Side-chain changes in a minibinder for a DinB superfamily protein

The target is a DinB superfamily protein from Salibacterium, or possibly one domain of it. Its site combines a partly hydrophobic helical patch with two loops bearing aromatic, polar and charged side chains.

Target sequence: MSASFLINGLHGDSAHVDPVHVFEGLDWREAGKQINGCPHTVWEILFHMTYWQELLIQLLAKEYPEYPKHNHYTFPKTSAPNNKQEWHDTLQQFRKGIKIAEAETIKDLTEQGFDNKNATRGDLLIDLITHNSYHAAQAAQIRRMTGSWPPPSGGQTW

The 66-residue binder meets it with an opening loop, two helices and an acidic tail.

Starting sequence: MRPRGLSGKQSREEHLKDAIFYLKAFLEAVAEGDSKRAANALKQFIKYMLYYLGLVEDDDDEDFDA

Structure prediction before any mutation:
Amino acid sequence: MSASFLINGLHGDSAHVDPVHVFEGLDWREAGKQINGCPHTVWEILFHMTYWQELLIQLLAKEYPEYPKHNHYTFPKTSAPNNKQEWHDTLQQFRKGIKIAEAETIKDLTEQGFDNKNATRGDLLIDLITHNSYHAAQAAQIRRMTGSWPPPSGGQTW
Amino acid sequence: MRPRGLSGKQSREEHLKDAIFYLKAFLEAVAEGDSKRAANALKQFIKYMLYYLGLVEDDDDEDFDA
């Protein structure tokens, strides 16, 4: 199967800590900690990553989802989760979506018809990988600055 | 994340192209007996036709709070 590089990419390959692990071990209240000069909390970032991941999964399932009309709809209304359960459920949704994306990697990567933009399955999977990598790095940096790094699985990126 | 191909306000002709894509998707879903996908595609088709006909405005590139 030539799709192993996409699976590696979903998990950070040799480049960074696996996005699945970046949010581990963080208390839900700490996920809402604001840093002066930083536009988003770890919670806002996880919510945003999960939002786009779920939309991309819906595209791959040919569910023809509506795109958000404005960028602000992809972020939560509050800087912190409302409670521990909301934090946990969002993280579990994010993790489940990674598994769904992995299942897409073994399908025809050149298939189209997922949206009105002629994107292939491969295009959509790369969009997901790069978006998750970008935002996972932001979350890791925030956790370092707040003293909540590393996660239990380890945080060494060098 | 920015949806693929989105770079600003869509023209009327681009709305027609989008409507045609979803009409094709609808017909394919009907032929396959997939009523959920058919309903989703029909909803998108109707939306883009309304934009094309000028019956509803497409505000996707409007400034937030502006």
């Amino acid at each position: 199967m030539s799709a192993s590089f996409l699976i590696n990419g979903l998990h950070g390959d040799s480049a960074h800590v696996d996005p699945v692990h970046v949010f581990e071990g963080l208390d839900w209240r700490e996920a809402g900690k604001q840093i002066n000069g930083c536009p988003h909390t770890v919670w806002e970032i996880l919510f945003h990553m999960t939002y786009w991941q779920e939309l991309l999964i819906q595209l791959l399932a040919k569910e023809y989802p509506e795109y958000p009309k404005h960028n602000h709809y992809t972020f939560p209304k509050t800087s912190a989760p409302n409670n521990k359960q909301e934090w946990h459920d969002t993280l579990q949704q994010f993790r489940k979506g990674i598994k769904i994306a992995e299942a897409e990697t073994i399908k025809d990567l050149t298939e189209q018809g997922f949206d009105n933009k002629n994107a292939t399955r491969g295009d959509l999977l790369i969009d997901l990988i790069t978006h998750n990598s970008y935002h996972a790095a932001q979350a890791a940096q925030i956790r370092r600055m707040t003293g909540s790094w590393p996660p239990p699985s380890g945080g060494q990126t060098w | 994340m920015r949806p693929r191909g989105l770079s600003g306000k869509q023209s009327r002709e681009e709305h027609l192209k989008d409507a045609i894509f979803y009409l094709k998707a609808f017909l394919e879903a009907v032929a396959e007996g997939d009523s959920k996908r058919a309903a989703n595609a029909l909803k998108q088709f109707i939306k883009y036709m309304l934009y094309y006909l000028g019956l509803v405005e497409d505000d996707d590139d409007e400034d937030f709070d502006a």

All structures and outcomes here come from computed models of the interface, not from measurement. Each round changes the binder and is judged against the parent sequence, the best design so far.

Q: What do p.Gln10Trp in the opening loop and p.Gln44Tyr in helix 2 do?

A: The model makes binding less likely. Gln10 only grazes target Lys117, but Gln44 hydrogen-bonds to the backbone of target Tyr64 and Pro65. Losing those bonds may matter, although the variant cannot be placed reliably and neither change is tested alone.

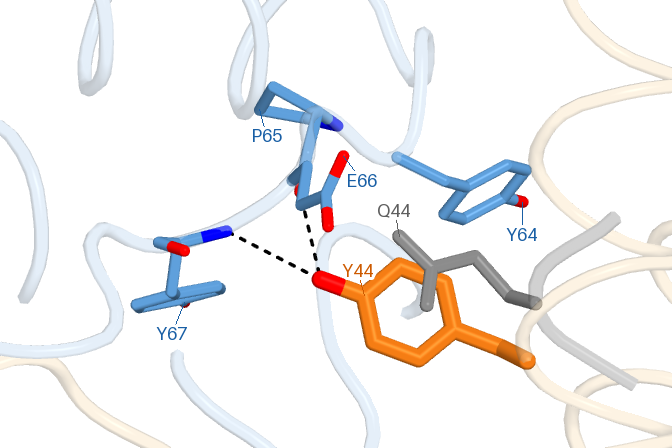
Binder p.Gln44Tyr beside target Tyr64 to Tyr67, with the old side chain gray, the new orange and the target blue. These views use one predicted model apiece and draw its polar contacts as dashes; the description keeps to bonds found in a majority of the models.

Q: How does p.Lys47Leu in helix 2 fare?

A: The predicted chance of binding hardly moves. Lys47 forms a salt bridge with target Glu66, which leucine merely brushes. That charge pair appears dispensable, but the parent sequence stays.

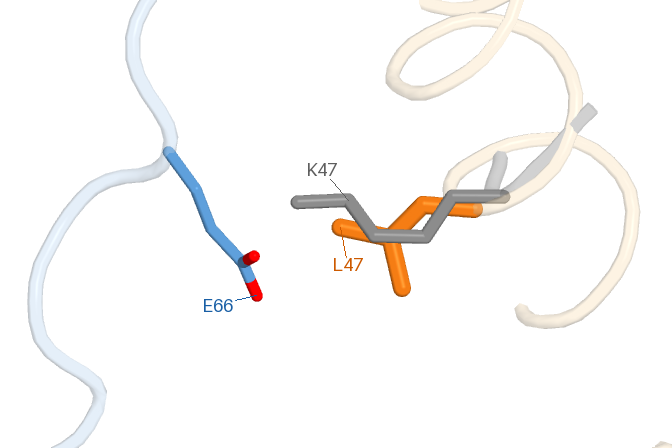
Binder p.Lys47Leu beside target Glu66.

Q: What about p.Asn40Phe in helix 2 with p.Phe64His in the tail?

A: This variant is far less likely to bind, by the model. In the parent sequence, Asn40 hydrogen-bonds to the backbone of target Glu63, and Phe64 rests against target His70, Asn71 and His72. Phenylalanine cannot supply asparagine's side-chain bond, but without a dependable pose the cause remains open.

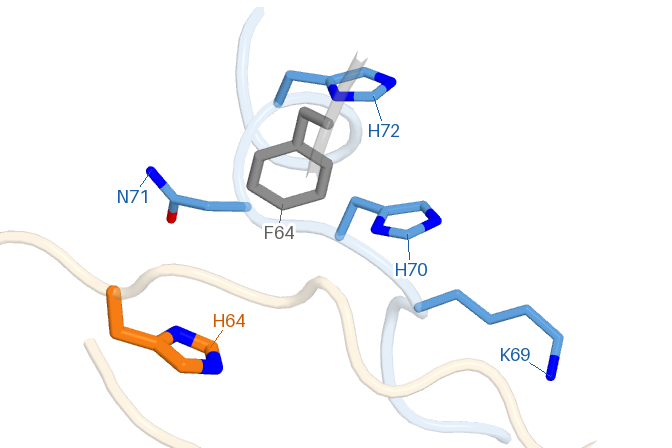
Binder p.Phe64His, overlaid on the earlier pose, near target Lys69 to His72.

Q: Suppose helix 2 takes p.Lys36Asn and p.Ala41Tyr?

A: Binding becomes less likely in the model. Lys36 scarcely reaches target Glu63, whereas little Ala41 sits against target Tyr64. A ring at position 41 could crowd that tyrosine, though the variant's placement is too uncertain to confirm this.

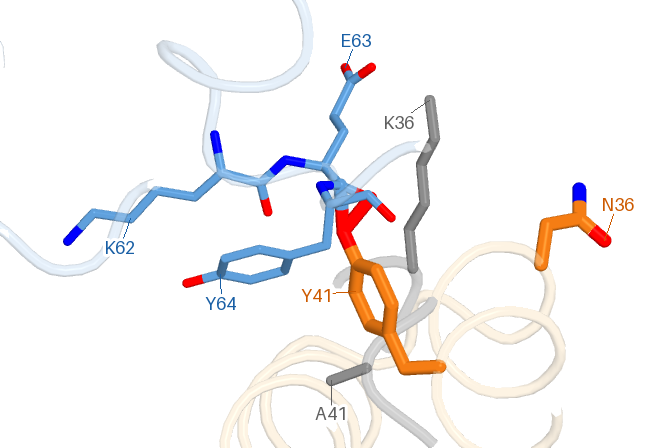
Binder p.Ala41Tyr and p.Lys36Asn near target Lys62, Glu63 and Tyr64.

Q: What follows from p.Phe64Pro alone?

A: The design is about as likely to bind, by the model. Proline gives up the packing against target His70 to His72 and finds no lasting partner, so that packing seems to contribute little.

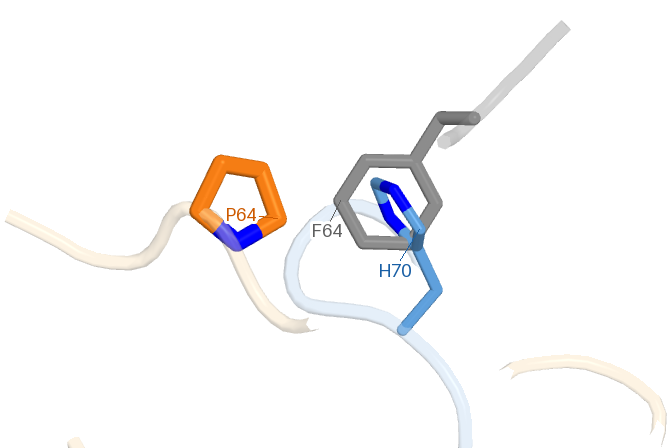
Binder p.Phe64Pro near target His70, with the old binder overlaid on the new pose.

Q: How do p.Tyr22Asn in helix 1 and p.Asn40Tyr in helix 2 perform?

A: The modelled likelihood of binding falls sharply. Tyr22 lies against target Tyr64 and Asn116, spanning both loops, while Asn40 bonds to the backbone of target Glu63. Shrinking one and enlarging the other plausibly spoils the fit, but no trustworthy pose emerges.

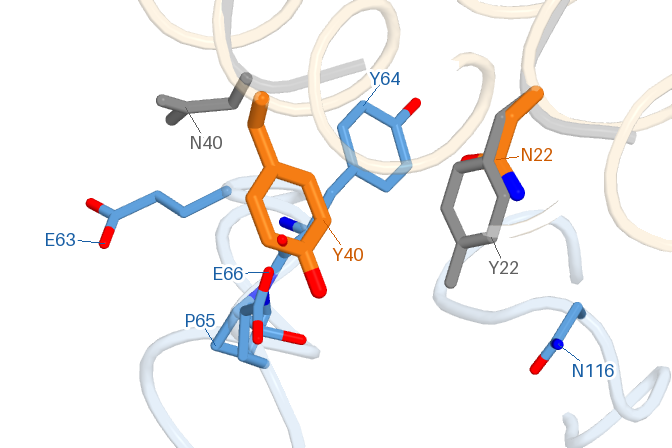
Binder p.Asn40Tyr and p.Tyr22Asn, overlaid on the earlier pose, near target Glu63, Tyr64 and Asn116.

Q: And p.Asp18Ile with p.Tyr22Glu, both in helix 1?

A: The model rates this pair much less likely to bind. Isoleucine cannot make Asp18's hydrogen bond to target Asn116, and glutamate puts a charge where a ring met target Tyr64. Either could be responsible, and the new contacts cannot be assigned with confidence.

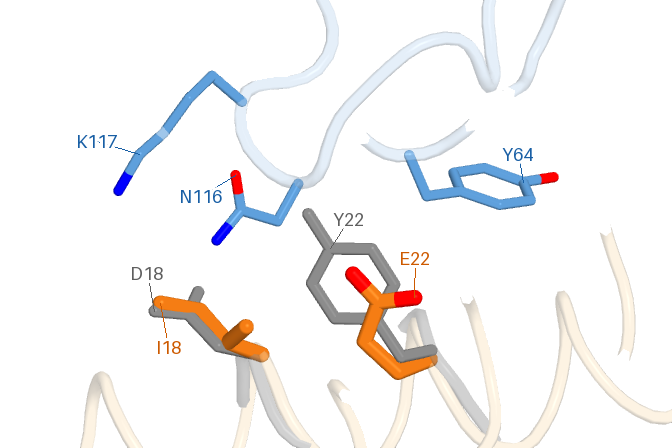
Binder p.Tyr22Glu and p.Asp18Ile, overlaid on the earlier pose, near target Tyr64, Asn116 and Lys117.

Q: What happens when the tail takes p.Glu62Ser and p.Phe64Ser?

A: Binding is predicted to be roughly as likely as before. Position 62 skims target His70 either way, and Ser64 keeps only a faint touch on target His72. Phe64 again looks expendable, which casts suspicion on p.Asn40Phe in the third round without proving it responsible.

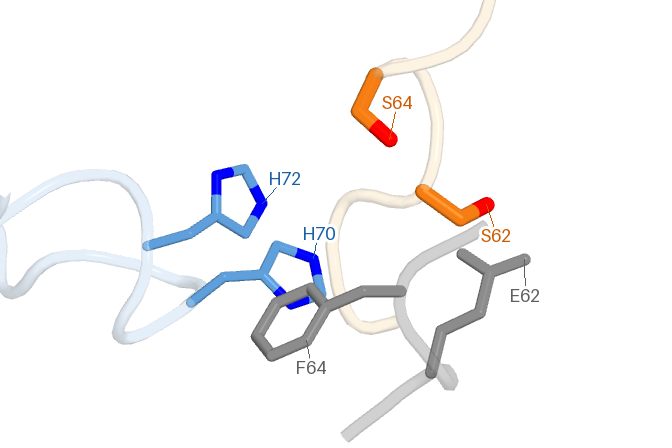
Binder p.Phe64Ser and p.Glu62Ser near target His70 and His72, with the old binder overlaid on the new pose.

Q: What do p.Asp18Tyr in helix 1 and p.Asp61Tyr in the tail do?

A: The model finds this design more likely to bind, and it becomes the parent sequence. Asp61 has no stable partner, whereas Tyr61 lies against target Pro68 and Lys69, whose hydrocarbon portions suit a ring. Tyr18 touches target Asn116 and Lys117, shifting the position's hydrogen bond to the lysine. Elsewhere, binder Tyr22 gains a hydrogen bond to target Asn116 and binder Tyr51 loses one to target Lys69. This round alone cannot divide the credit.

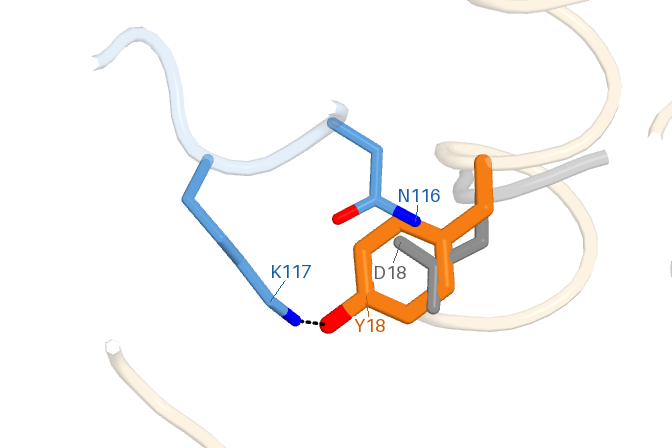
Binder p.Asp18Tyr beside target Asn116 and Lys117.

Q: How does p.Phe21Met in helix 1 fare alongside p.Lys36Leu in helix 2?

A: By the model, the variant is less likely to bind. Phe21 covers target Tyr64, Gly113, Asp115 and Asn116, but methionine retains only Asn116, and binder Tyr22 loses its new hydrogen bond. Leu36 gives up just a glancing contact with target Glu63, so the missing ring is the likelier cause.

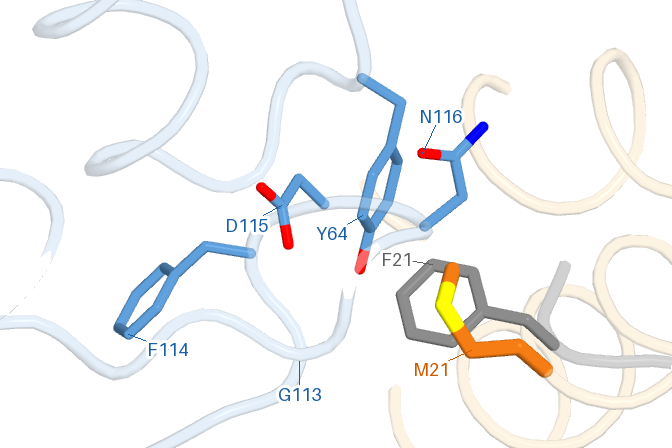
Binder p.Phe21Met among target Tyr64 and Gly113 to Asn116.

Q: Suppose the opening loop takes p.Gly5Tyr and p.Leu6Gln?

A: The predicted likelihood of binding stays about level. Unlike glycine, Tyr5 settles against target Tyr67 and Lys117 and hydrogen-bonds to the backbone of target Pro68. Gln6 largely surrenders Leu6's packing on that same tyrosine and lysine, so gain and loss may cancel. Neither change is kept.

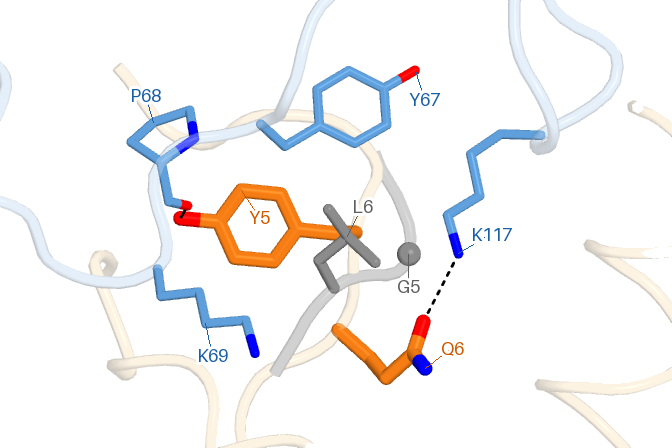
Binder p.Gly5Tyr and p.Leu6Gln near target Tyr67, Pro68 and Lys117.

Q: What comes of the reversal p.Tyr18Asp?

A: Binding is more likely, according to the model, giving a new parent sequence. Asp18 trades the contacts with target Lys117 for a hydrogen bond to target Asn116, which also bonds to the backbone of binder Lys17. A short polar side chain may suit this loop better, even though binder Arg4 lets go of target Asp123 and binder Phe21 of target Tyr64. Only p.Asp61Tyr now differs from the start, so it earns credit for the net gain.

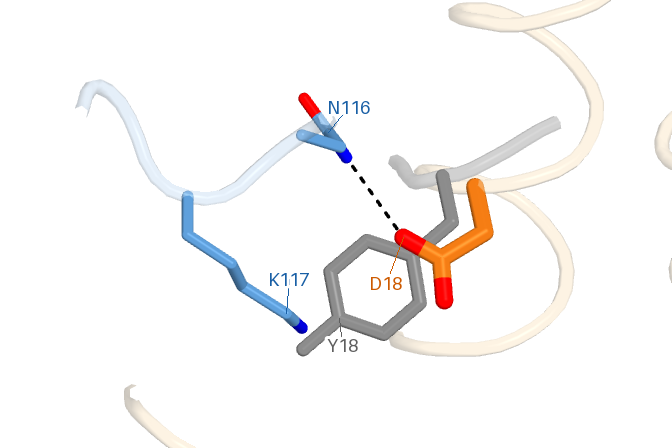
Binder p.Tyr18Asp beside target Asn116 and Lys117.

Q: What about p.Asn40His in helix 2 with p.Asp65Asn in the tail?

A: The model sees little difference in the chance of binding, and neither is carried forward. His40 loses the backbone bond to target Glu63 but leans on both Glu63 and Tyr64 of the target. Position 65 has no settled contact either way. Apparently position 40 can do without that bond and accept a small polar ring.

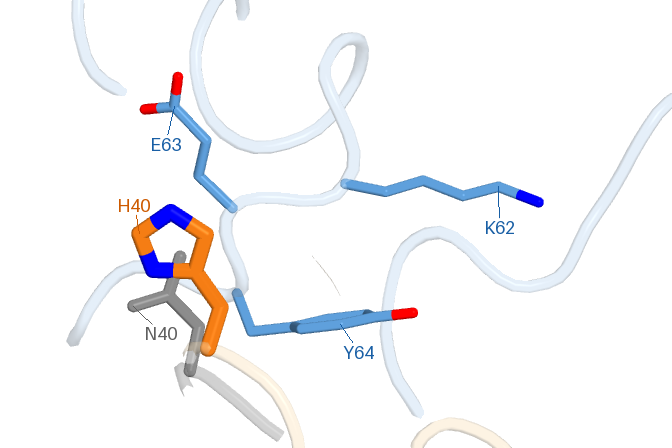
Binder p.Asn40His near target Lys62, Glu63 and Tyr64.

Q: How do the tail changes p.Asp59Glu and p.Phe64Tyr perform?

A: Together they make binding far more likely in the model, and both enter the parent sequence. Glu59 keeps the backbone hydrogen bond to target Lys69 and adds packing against it. Binder Tyr64 only brushes target His70 and Asn71, where phenylalanine packed against both and Pro68, and binder Glu62 loses some contact there too. The longer acid beside the lysine is a plausible contributor, but the contacts do not fully explain so large a gain.

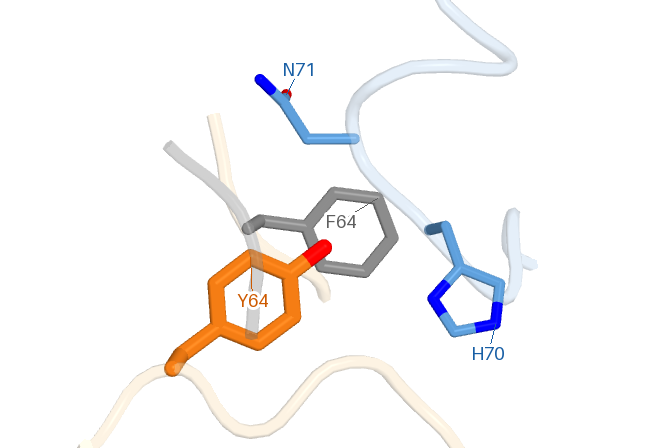
Binder p.Phe64Tyr near target His70 and Asn71, with the old binder overlaid on the new pose.

Q: What follows from p.Leu6Met in the opening loop and p.Asp58Asn in the tail?

A: The predicted chance of binding drops steeply. Asn58 reduces a salt bridge with target Lys69 to a hydrogen bond, and binder Glu59 stops packing there. Met6 keeps target Tyr67 but leaves Lys117 for Trp52 and Pro68. Despite some new contacts elsewhere, backbone bonds from binder Met1 to target His131 and binder Lys17 to target Asn116 disappear. Lost charge, a shifted loop or both could be responsible.

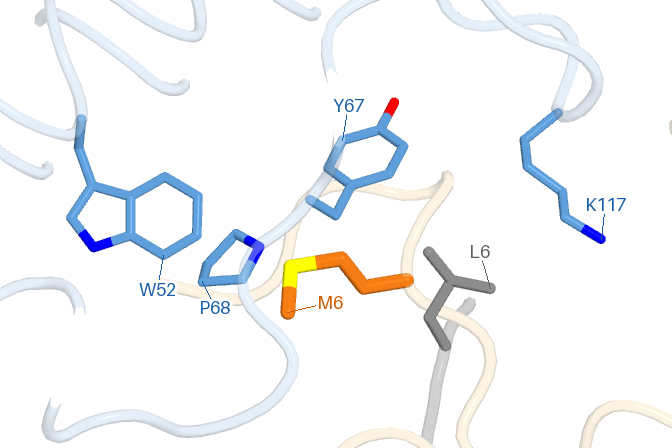
Binder p.Leu6Met among target Trp52, Tyr67, Pro68 and Lys117.

Q: What does p.Glu59Trp in the tail do alone?

A: It leaves the design much less likely to bind, by the model. Tryptophan still touches target Lys69 but loses the negative charge and the backbone hydrogen bond. The binder's opening loop also sheds contacts with target Lys117, Ala119 and His131. Packing alone seems insufficient here, and since aspartate also holds the backbone bond, an acid may help position the tail.

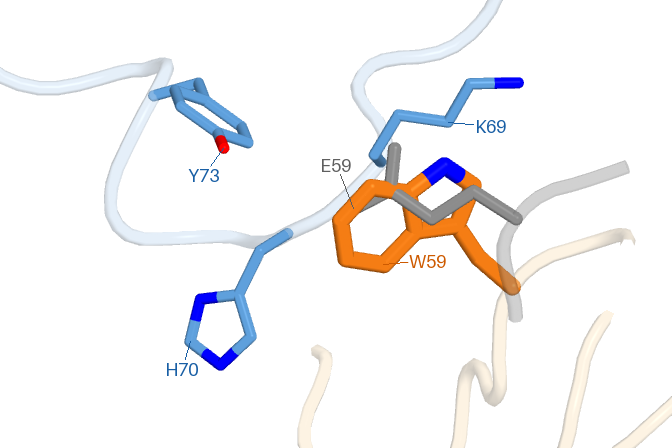
Binder p.Glu59Trp near target Lys69, His70 and Tyr73.

The best design overall carries p.Asp59Glu, p.Asp61Tyr and p.Phe64Tyr, and is predicted to be far more likely to bind than the start.

Final sequence: MRPRGLSGKQSREEHLKDAIFYLKAFLEAVAEGDSKRAANALKQFIKYMLYYLGLVEDEDYEDYDA

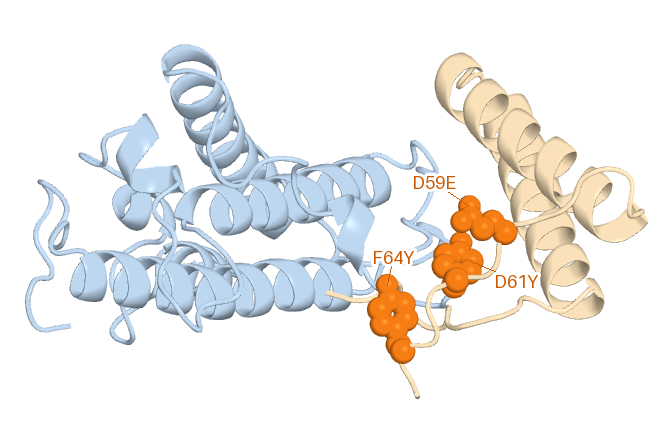
The final complex, with the target pale blue, the binder pale orange and side chains differing from the start as orange spheres.

The predictions favor a tail that gathers around target Lys69, with acids at binder positions 58 and 59 and a tyrosine at 61 that also meets target Pro68. In helix 1, they favor short, polar Asp18 and aromatic Phe21 at target Asn116, with Tyr22 against target Tyr64 alongside small Ala41 from helix 2. Binder Leu6 lies between target Tyr67 and Lys117. Binder Met1 and Pro3 cover target Trp52, and Arg4 pairs with target Asp127, although these three are never varied. Binder positions 47 and 64 tolerate substitution.

The model argues against tryptophan at 59 and prefers aspartate to tyrosine at 18. Less certainly, because the changes come in pairs, it disfavors neutralizing 58, removing the rings at 21 and 22, and placing phenylalanine or tyrosine at 40 or tyrosine at 41 or 44.